# Side-chain replacements in a nanobody designed against a peptidase M41 domain-containing protein

The target was a peptidase M41 domain-containing protein from Enterobacteriaceae.

Target sequence: MCIHLNLMIFTKIIRGFISAKHEAGHWITGWILEKASKDLVIATTNNGDSYCERNPHPDFVDLEQINSHLGNRIINLLSGAKSESLVCGEFNNEIYIHLIGDYKGAWPDYFMASELFRYYYRSLNPSCRKSFDEEWNLITKKTEEIIKQHELFINSVANEAIRRISGEQSLINFSQADMLNILENHSKGSLTECH

Starting nanobody, numbered sequentially rather than by an antibody scheme: EVQLLESGGGEVQPGGSLRLSCAASGFTVRKHFMSWYRQAPGKQREWVSIILLTGFTVYAESVKGRFTISRDNAKNTLYLQMSSLRAEDTAVYYCARLVSDNDGRDIDLSVYWGQGTLVTVKP

Predicted complex (target, then binder):
């Protein structure tokens, strides 16, 4: 009983931390790119889902708006796994590749990003677009830039989620206001927590 | 390739202090969840403390306020500073490296142990 109880709390800590980094990645890219991010919910057990709430997709009136939104949506979908793979300013590609593997934690995001990219690429101006792989790499680089630039915010969200863990609570809720407050307070910070 | 070598255990009086060390090789301490566990005679192994990837620390209720986990990334070493020691803290203390696998339904944990260091708090 004692060792089992300690293991359960320990599992909540690890699950909460990993899920919070993942969803904070979605949150920050949704916010930076389109101001679309709302509440954040972190599940600390398998009895619920973690997610980043967002505004409905906008109406489009021309191809340029579709292009812009598709590109932003792909970046947002890639952001969870990229956020999980970022430690002390460095992306761990082995973690990232594992997460996007079949039936792994970020596979649904990666699959959807890949499918949307097929439409995004074809919606770019054929006379000036780069190759398929080059355009994919540009989106990946943009994703990494935003995530790395906001590493302190992402880590602060994860630490706050852990601070809020209780023995009976399986969901941790952050309002949009909570998230904006964390962003404001940690946009000026250093990486002092990477010791 | 992975090795964890605990040291710093010994005998102390109640109220005393000890610092445990865990020298790691074959991996980078800063890039993994690192933890301390302990096992008292005749009892099951129990979690004591964890340091998260961000440097954030969490403690079991029984040691909160008395123990401090830390790491020295330059020395690739994990520490447990123990103070206000009690008889019930007598145990073999283990350094642990934790590896997680997020399979989309659950997070599986693999725990890699050191050999342990004995801490004895005399009555």
């Amino acid at each position: 009983m004692c060792i089992h109880l300690n293991l359960m709390i320990f599992t909540k800590i690890i699950r909460g931390f990993i899920s919070a980094k993942h969803e904070a990645g979605h949150w920050i890219t949704g916010w930076i790119l389109e101001k679309a991010s709302k509440d954040l919910v972190i599940a600390t057990t398998n009895n619920g889902d973690s997610y980043c709430e967002r505004n409905p997709h906008p109406d489009f009136v021309d191809l340029e708006q579709i292009n812009s939104h598709l590109g932003n949506r792909i970046i947002n979908l890639l952001s969870g796994a990229k956020s999980e793979s970022l430690v002390c300013g460095e992306f761990n590609n082995e973690i990232y590749i594992h997460l996007i593997g079949d039936y792994k934690g970020a596979w649904p995001d990666y699959f959807m990003a890949s499918e949307l990219f097929r439409y995004y690429y074809r919606s770019l101006n054929p006379s000036c677009r780069k190759s398929f792989d080059e355009e994919w790499n540009l989106i990946t680089k943009k994703t990494e830039e935003i995530i790395k630039q906001h590493e302190l915010f992402i880590n602060s969200v994860a630490n706050e989620a852990i601070r809020r863990i209780s023995g009976e609570q399986s969901l941790i809720n952050f309002s949009q206001a909570d998230m904006l407050n964390i962003l404001e307070n940690h946009s000026k910070g250093s990486l002092t927590e990477c010791h | 390739e992975v090795q964890l070598l605990e040291s710093g255990g010994g005998e102390v009086q109640p109220g005393g202090s000890l610092r445990l060390s865990c020298a790691a090789s074959g991996f980078t301490v800063r890039k993994h969840f690192m933890s301390w566990y302990r096992q008292a005679p005749g009892k099951q192994r129990e979690w004591v403390s964890i340091i998260l990837l961000t440097g954030f620390t969490v403690y079991a209720e029984s040691v909160k306020g008395r123990f401090t986990i830390s790491r020295d990334n330059a020395k690739n070493t994990l520490y447990l500073q123990m103070s206000s020691l009690r008889a019930e803290d007598t145990a073999v203390y283990y350094c642990a490296r934790l590896v997680s696998d997020n399979d989309g339904r659950d997070i599986d944990l693999s725990v890699y142990w050191g050999q342990g260091t004995l801490v004895t708090v005399k009555p």

All structures and binding effects described here were predicted by computation, not measured.

## 1. K31R

K31R in the binder's CDR1 was predicted to leave binding about the same as in the starting design, which remained the reference. K31 formed a salt bridge with target E90, and arginine preserved it. Either positive side chain appeared to serve equally well.

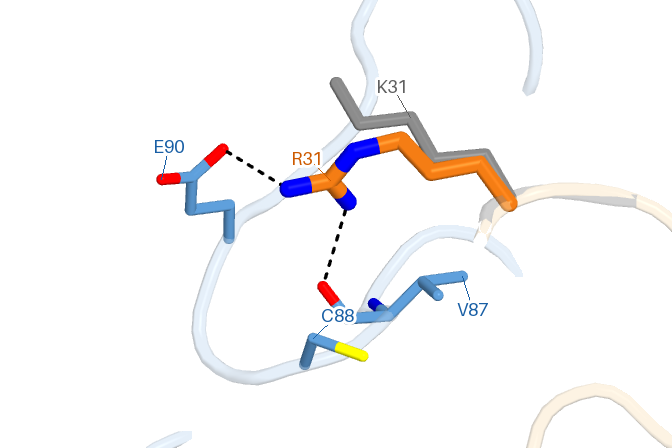
K31R, with the old side chain in gray, the new one in orange and target V87, C88 and E90 in blue. The close-ups each come from a single predicted structure, whose polar contacts are dashed; some don't hold up in repeat predictions, and the text doesn't count them.

## 2. L52I

When L52I was applied in CDR2, binding was expected to weaken. Leucine lay against target I13, F17 and I162, whereas isoleucine retained only F17, although binder L109 gained contact with target T11. Moving the branch closer to the backbone probably left the side chain unable to span this hydrophobic patch.

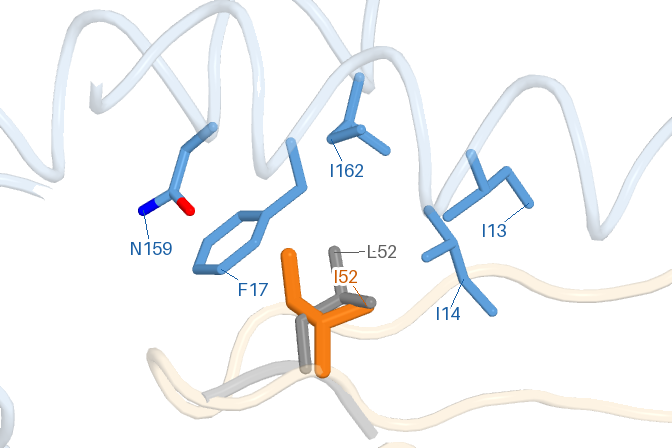
L52I with target I13, I14, F17, N159 and I162.

## 3. I50W

The CDR2 variant I50W was predicted to bind far worse than the reference. I50 rested on the helical target residues F10 and I14, but tryptophan could not be placed reliably. Its large ring system may have exceeded the available space.

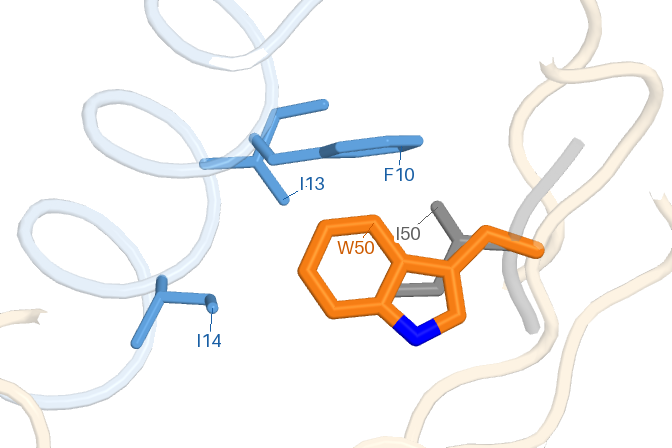
I50W with target F10, I13 and I14.

## 4. I50F

With I50F in the binder, predicted binding went down. Isoleucine's packing against target F10 and I14 gave way to an uncertain placement of phenylalanine. Both side chains are nonpolar, suggesting that shape mattered as well as hydrophobicity.

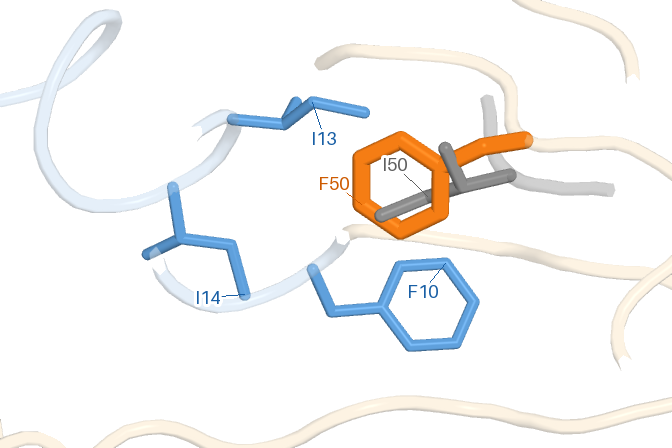
I50F with target F10, I13 and I14.

## 5. F56L

F56L in CDR2 raised predicted binding relative to the reference. Phenylalanine contacted target N159, I162 and R163, while leucine kept N159 and I162 but no longer reached R163. The smaller side chain may have fitted this helix more comfortably, although the contacts alone did not explain the gain. This design became the reference.

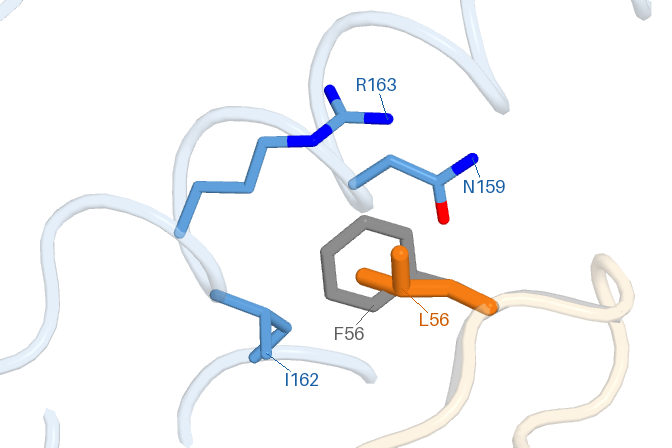
F56L with target N159, I162 and R163.

## 6. I50Y

In the modelled complex, the I50Y variant bound far less favorably than the reference. Tyrosine had no well-defined position where isoleucine had met target F10 and I14. As with the other aromatics, crowding was a plausible cause, perhaps compounded by a hydroxyl group facing a nonpolar surface.

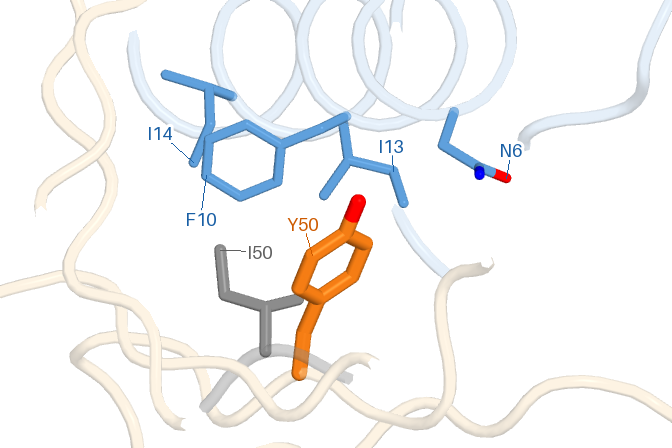
I50Y with target N6, F10, I13 and I14.

## 7. R30L

For R30L in CDR1, the prediction was essentially unchanged binding. Leucine maintained arginine's contact with target C88 and also reached target C194. Neither the lost charge nor the added packing seemed to matter much, and the replacement was not carried forward.

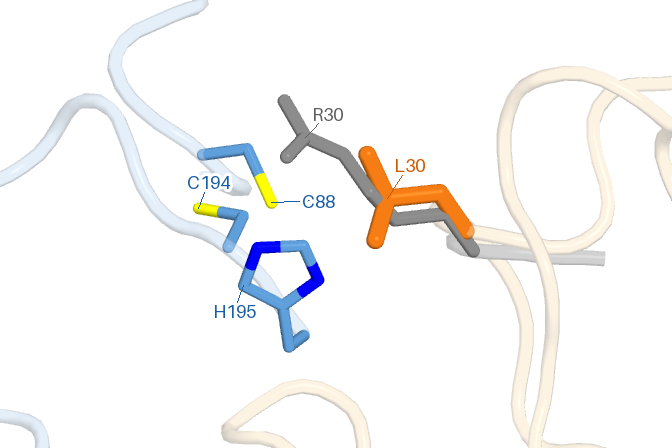
R30L with target C88, C194 and H195.

## 8. N102E

When N102E was introduced in CDR3, binding was expected to strengthen. Asparagine lay against target G105 and shared a backbone hydrogen bond with it. Glutamate kept that bond and packed against target I18 and L99. Nearby, binder G104 gained a backbone hydrogen bond with target Y103, and binder R105 gained hydrogen bonds to the backbone of target N46 and G48.

The longer side chain and better-seated loop may have outweighed repulsion from the neighboring negative charge of target E84. This design, carrying F56L and N102E, became the reference.

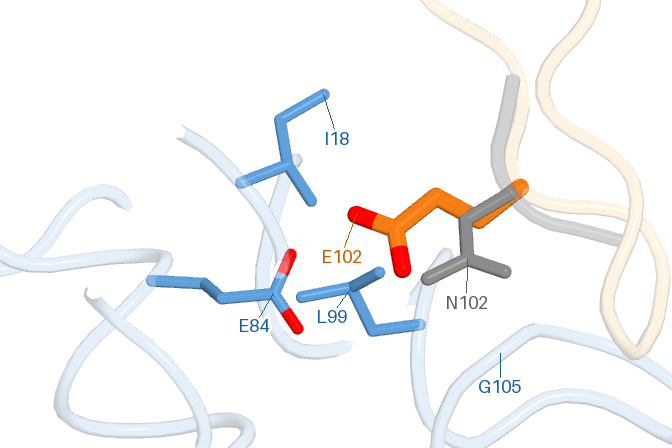
N102E with target I18, E84, L99 and G105.

## 9. L98T

The CDR3 variant L98T was predicted to bind far better than the reference. Leucine had contacted target F10, whereas threonine met target I14. Farther along the loop, binder D106 settled against target N46, and the backbone of binder I107 gained hydrogen bonds to target R15 and N46. Binder E102 lost contact with target I18, and binder R105 lost hydrogen bonds to target R15 and G48.

A smaller, β-branched residue at the base of CDR3 may have allowed the loop to adopt a more favorable arrangement. L98T joined F56L and N102E in the reference.

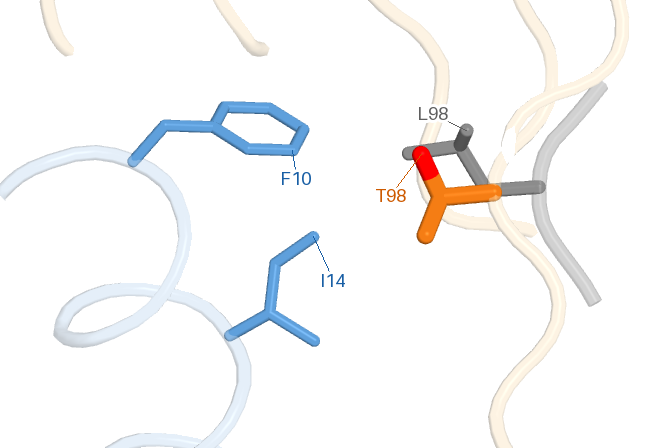
L98T with target F10 and I14.

## 10. D101F

With D101F in CDR3, computed binding went down. Aspartate formed a hydrogen bond with target H98 and a salt bridge with target K104, whereas phenylalanine merely leaned on H98. Binder I50 and T98 also lost contact with target I14, and binder D106 exchanged packing for a hydrogen bond at target N46. The ring apparently could not compensate for the carboxylate's polar interactions.

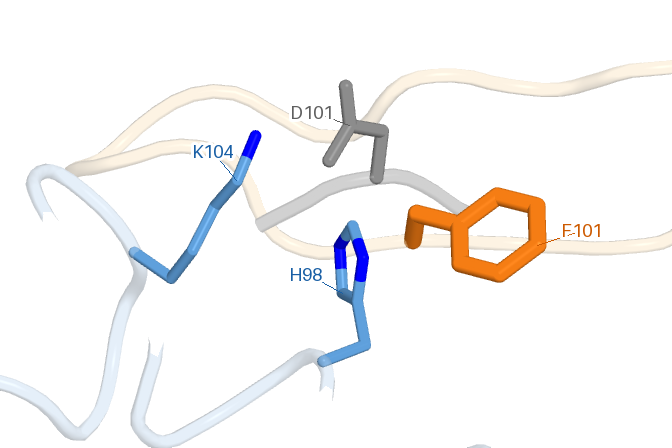
D101F with target H98 and K104.

## 11. G104R

G104R in the binder's CDR3 sharply lowered predicted binding relative to the reference. Glycine shared a backbone hydrogen bond with target Y103, while arginine only grazed target R15 and I18. Binder E102 moved from the vicinity of target E84 to target H98 and lost its backbone bond with target G105. Binder T98 shifted from target I14 to F10. The loop probably depended on glycine's small size or backbone freedom.

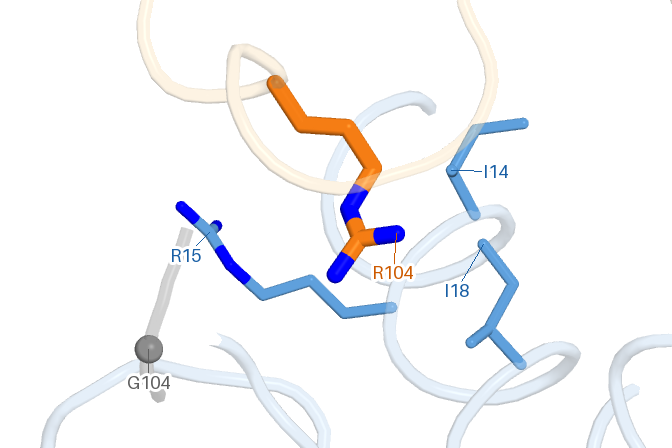
G104R with target I14, R15 and I18, the old binder superimposed on the new pose.

## 12. I107L

In the modelled complex, the CDR3 variant I107L bound less favorably than the reference. Isoleucine sat against target R15 and I18, with its backbone hydrogen-bonded to target R15 and N46, but leucine made no lasting contact. Binder D101 also lost its salt bridge with target K104, and binder E102 lost its contacts with target L99 and G105. Isoleucine's particular shape seemed to help anchor the loop.

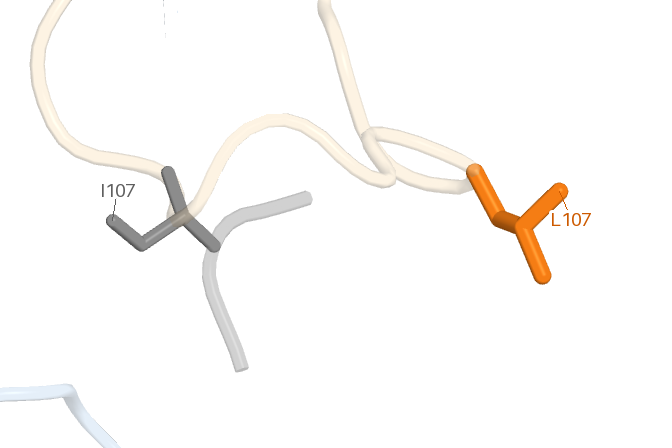
I107L, with the old binder superimposed on the new pose and no target residue near enough to draw.

## 13. I107V

For I107V, the prediction was reduced binding. Valine did not sustain isoleucine's contacts with target R15, I18 and N46. Binder D101 gained packing against target H98 but lost its salt bridge, while binder E102 moved away from target E84 and lost its backbone bond with target G105. β-Branching alone appeared insufficient with a side chain one carbon shorter.

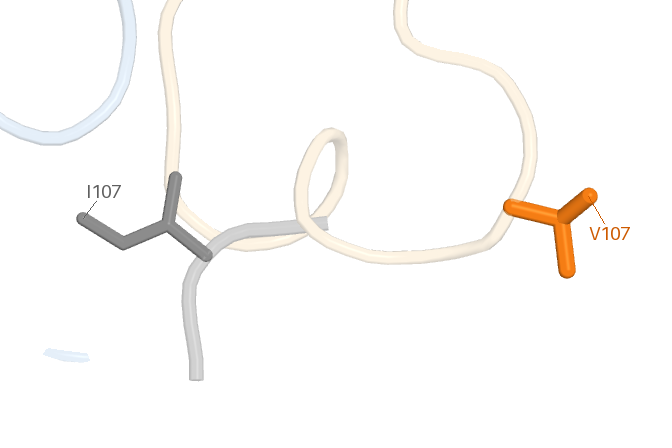
I107V, with the old binder overlaid on the new pose and no target residue close enough to show.

## 14. T54I

When T54I was applied in CDR2, binding was expected to weaken greatly. Threonine contacted target F17, N155 and N159 and was hydrogen-bonded to N159. Isoleucine retained only F17 and N155, and binder L52 lost contact with target I162. The hydroxyl group probably helped hold CDR2 in place, although isoleucine's extra bulk may also have contributed to the loss.

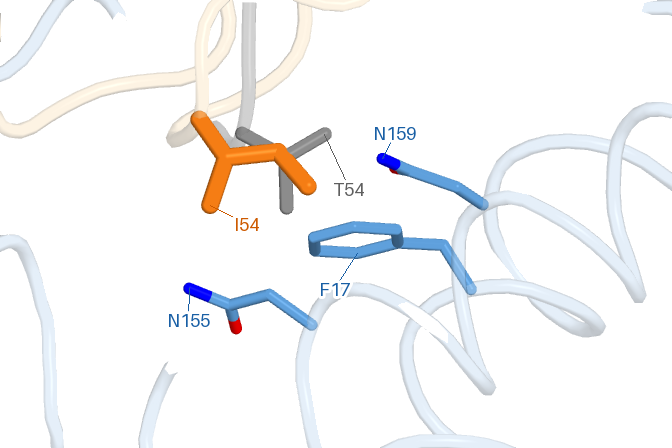
T54I with target F17, N155 and N159.

## 15. I107Q

The I107Q variant was predicted to bind worse than the reference. Glutamine found no stable partner in place of target R15, I18 and N46. Binder D101 lost its bonds to target H98 and K104, and binder E102 drew away from target E84. A new salt bridge from binder R105 to target E84 and packing of binder L109 against target F10 did not make up the difference. Since leucine and valine had also lost contact, shape was a likelier explanation than polarity alone.

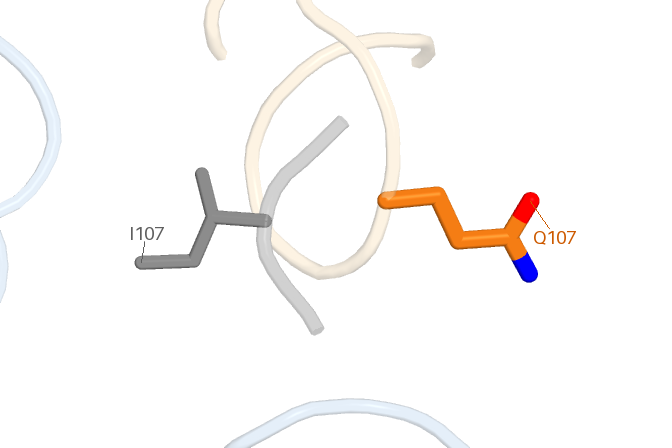
I107Q, with the old binder superimposed on the new pose and no target residue near enough to draw.

## 16. D103Y

With D103Y in the binder's CDR3, predicted binding went down. Aspartate only brushed target Y103 and K104, and the new tyrosine made similarly faint contact with target I18 and E84. However, binder D101 lost its salt bridge with target K104, binder T98 shifted from target I14 to F10, and binder E102 moved away from target E84. The cost was probably indirect, arising from a change in how the loop sat.

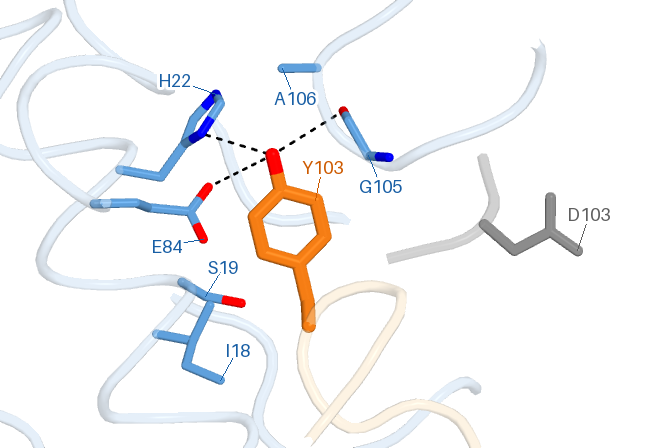
D103Y with target I18, S19, H22, E84, G105 and A106, the old binder superimposed on the new pose.

## Final design and interface preferences

The best design combined F56L, L98T and N102E. It was predicted to bind far better than the starting nanobody, and its interface was modelled with confidence.

Final sequence: EVQLLESGGGEVQPGGSLRLSCAASGFTVRKHFMSWYRQAPGKQREWVSIILLTGLTVYAESVKGRFTISRDNAKNTLYLQMSSLRAEDTAVYYCARTVSDEDGRDIDLSVYWGQGTLVTVKP

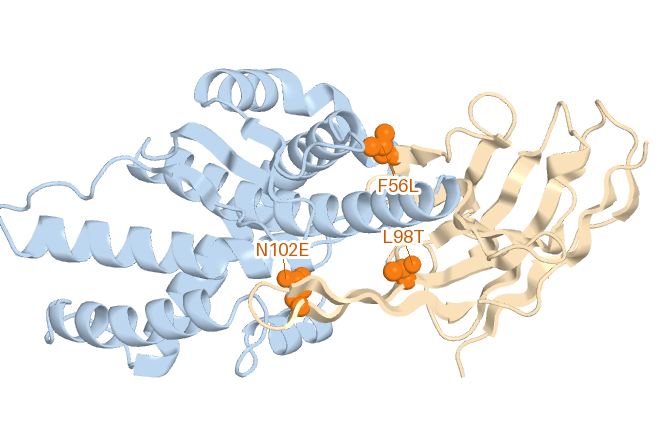
The final complex, with the target in pale blue, the binder in pale orange and the side chains from F56L, L98T and N102E as orange spheres.

The predictions favored a closely fitted nonpolar surface against the target helix bearing F10, I13, I14, F17 and I18. Binder F33, Y37, W47, I50, L52, L53, V58 and L109 supplied much of it, although only I50 and L52 were varied. Isoleucine was preferred to aromatics at binder position 50, and leucine to isoleucine at 52. Against target N159 and I162, the favored pairing was a hydrogen-bonding threonine at binder position 54 and leucine at 56. CDR1 was more tolerant, accepting arginine or leucine at 30 and lysine or arginine at 31.

In CDR3, the predictions favored a small threonine at 98, aspartate at 101 to pair with target H98 and K104, glutamate at 102 against target L99, aspartate at 103, glycine at 104, and isoleucine at 107 against target R15 and I18. They argued against aromatic rings at binder positions 50, 101 and 103, loss of the hydroxyl at 54, a bulky arginine at 104, and even conservative replacements of L52 or I107.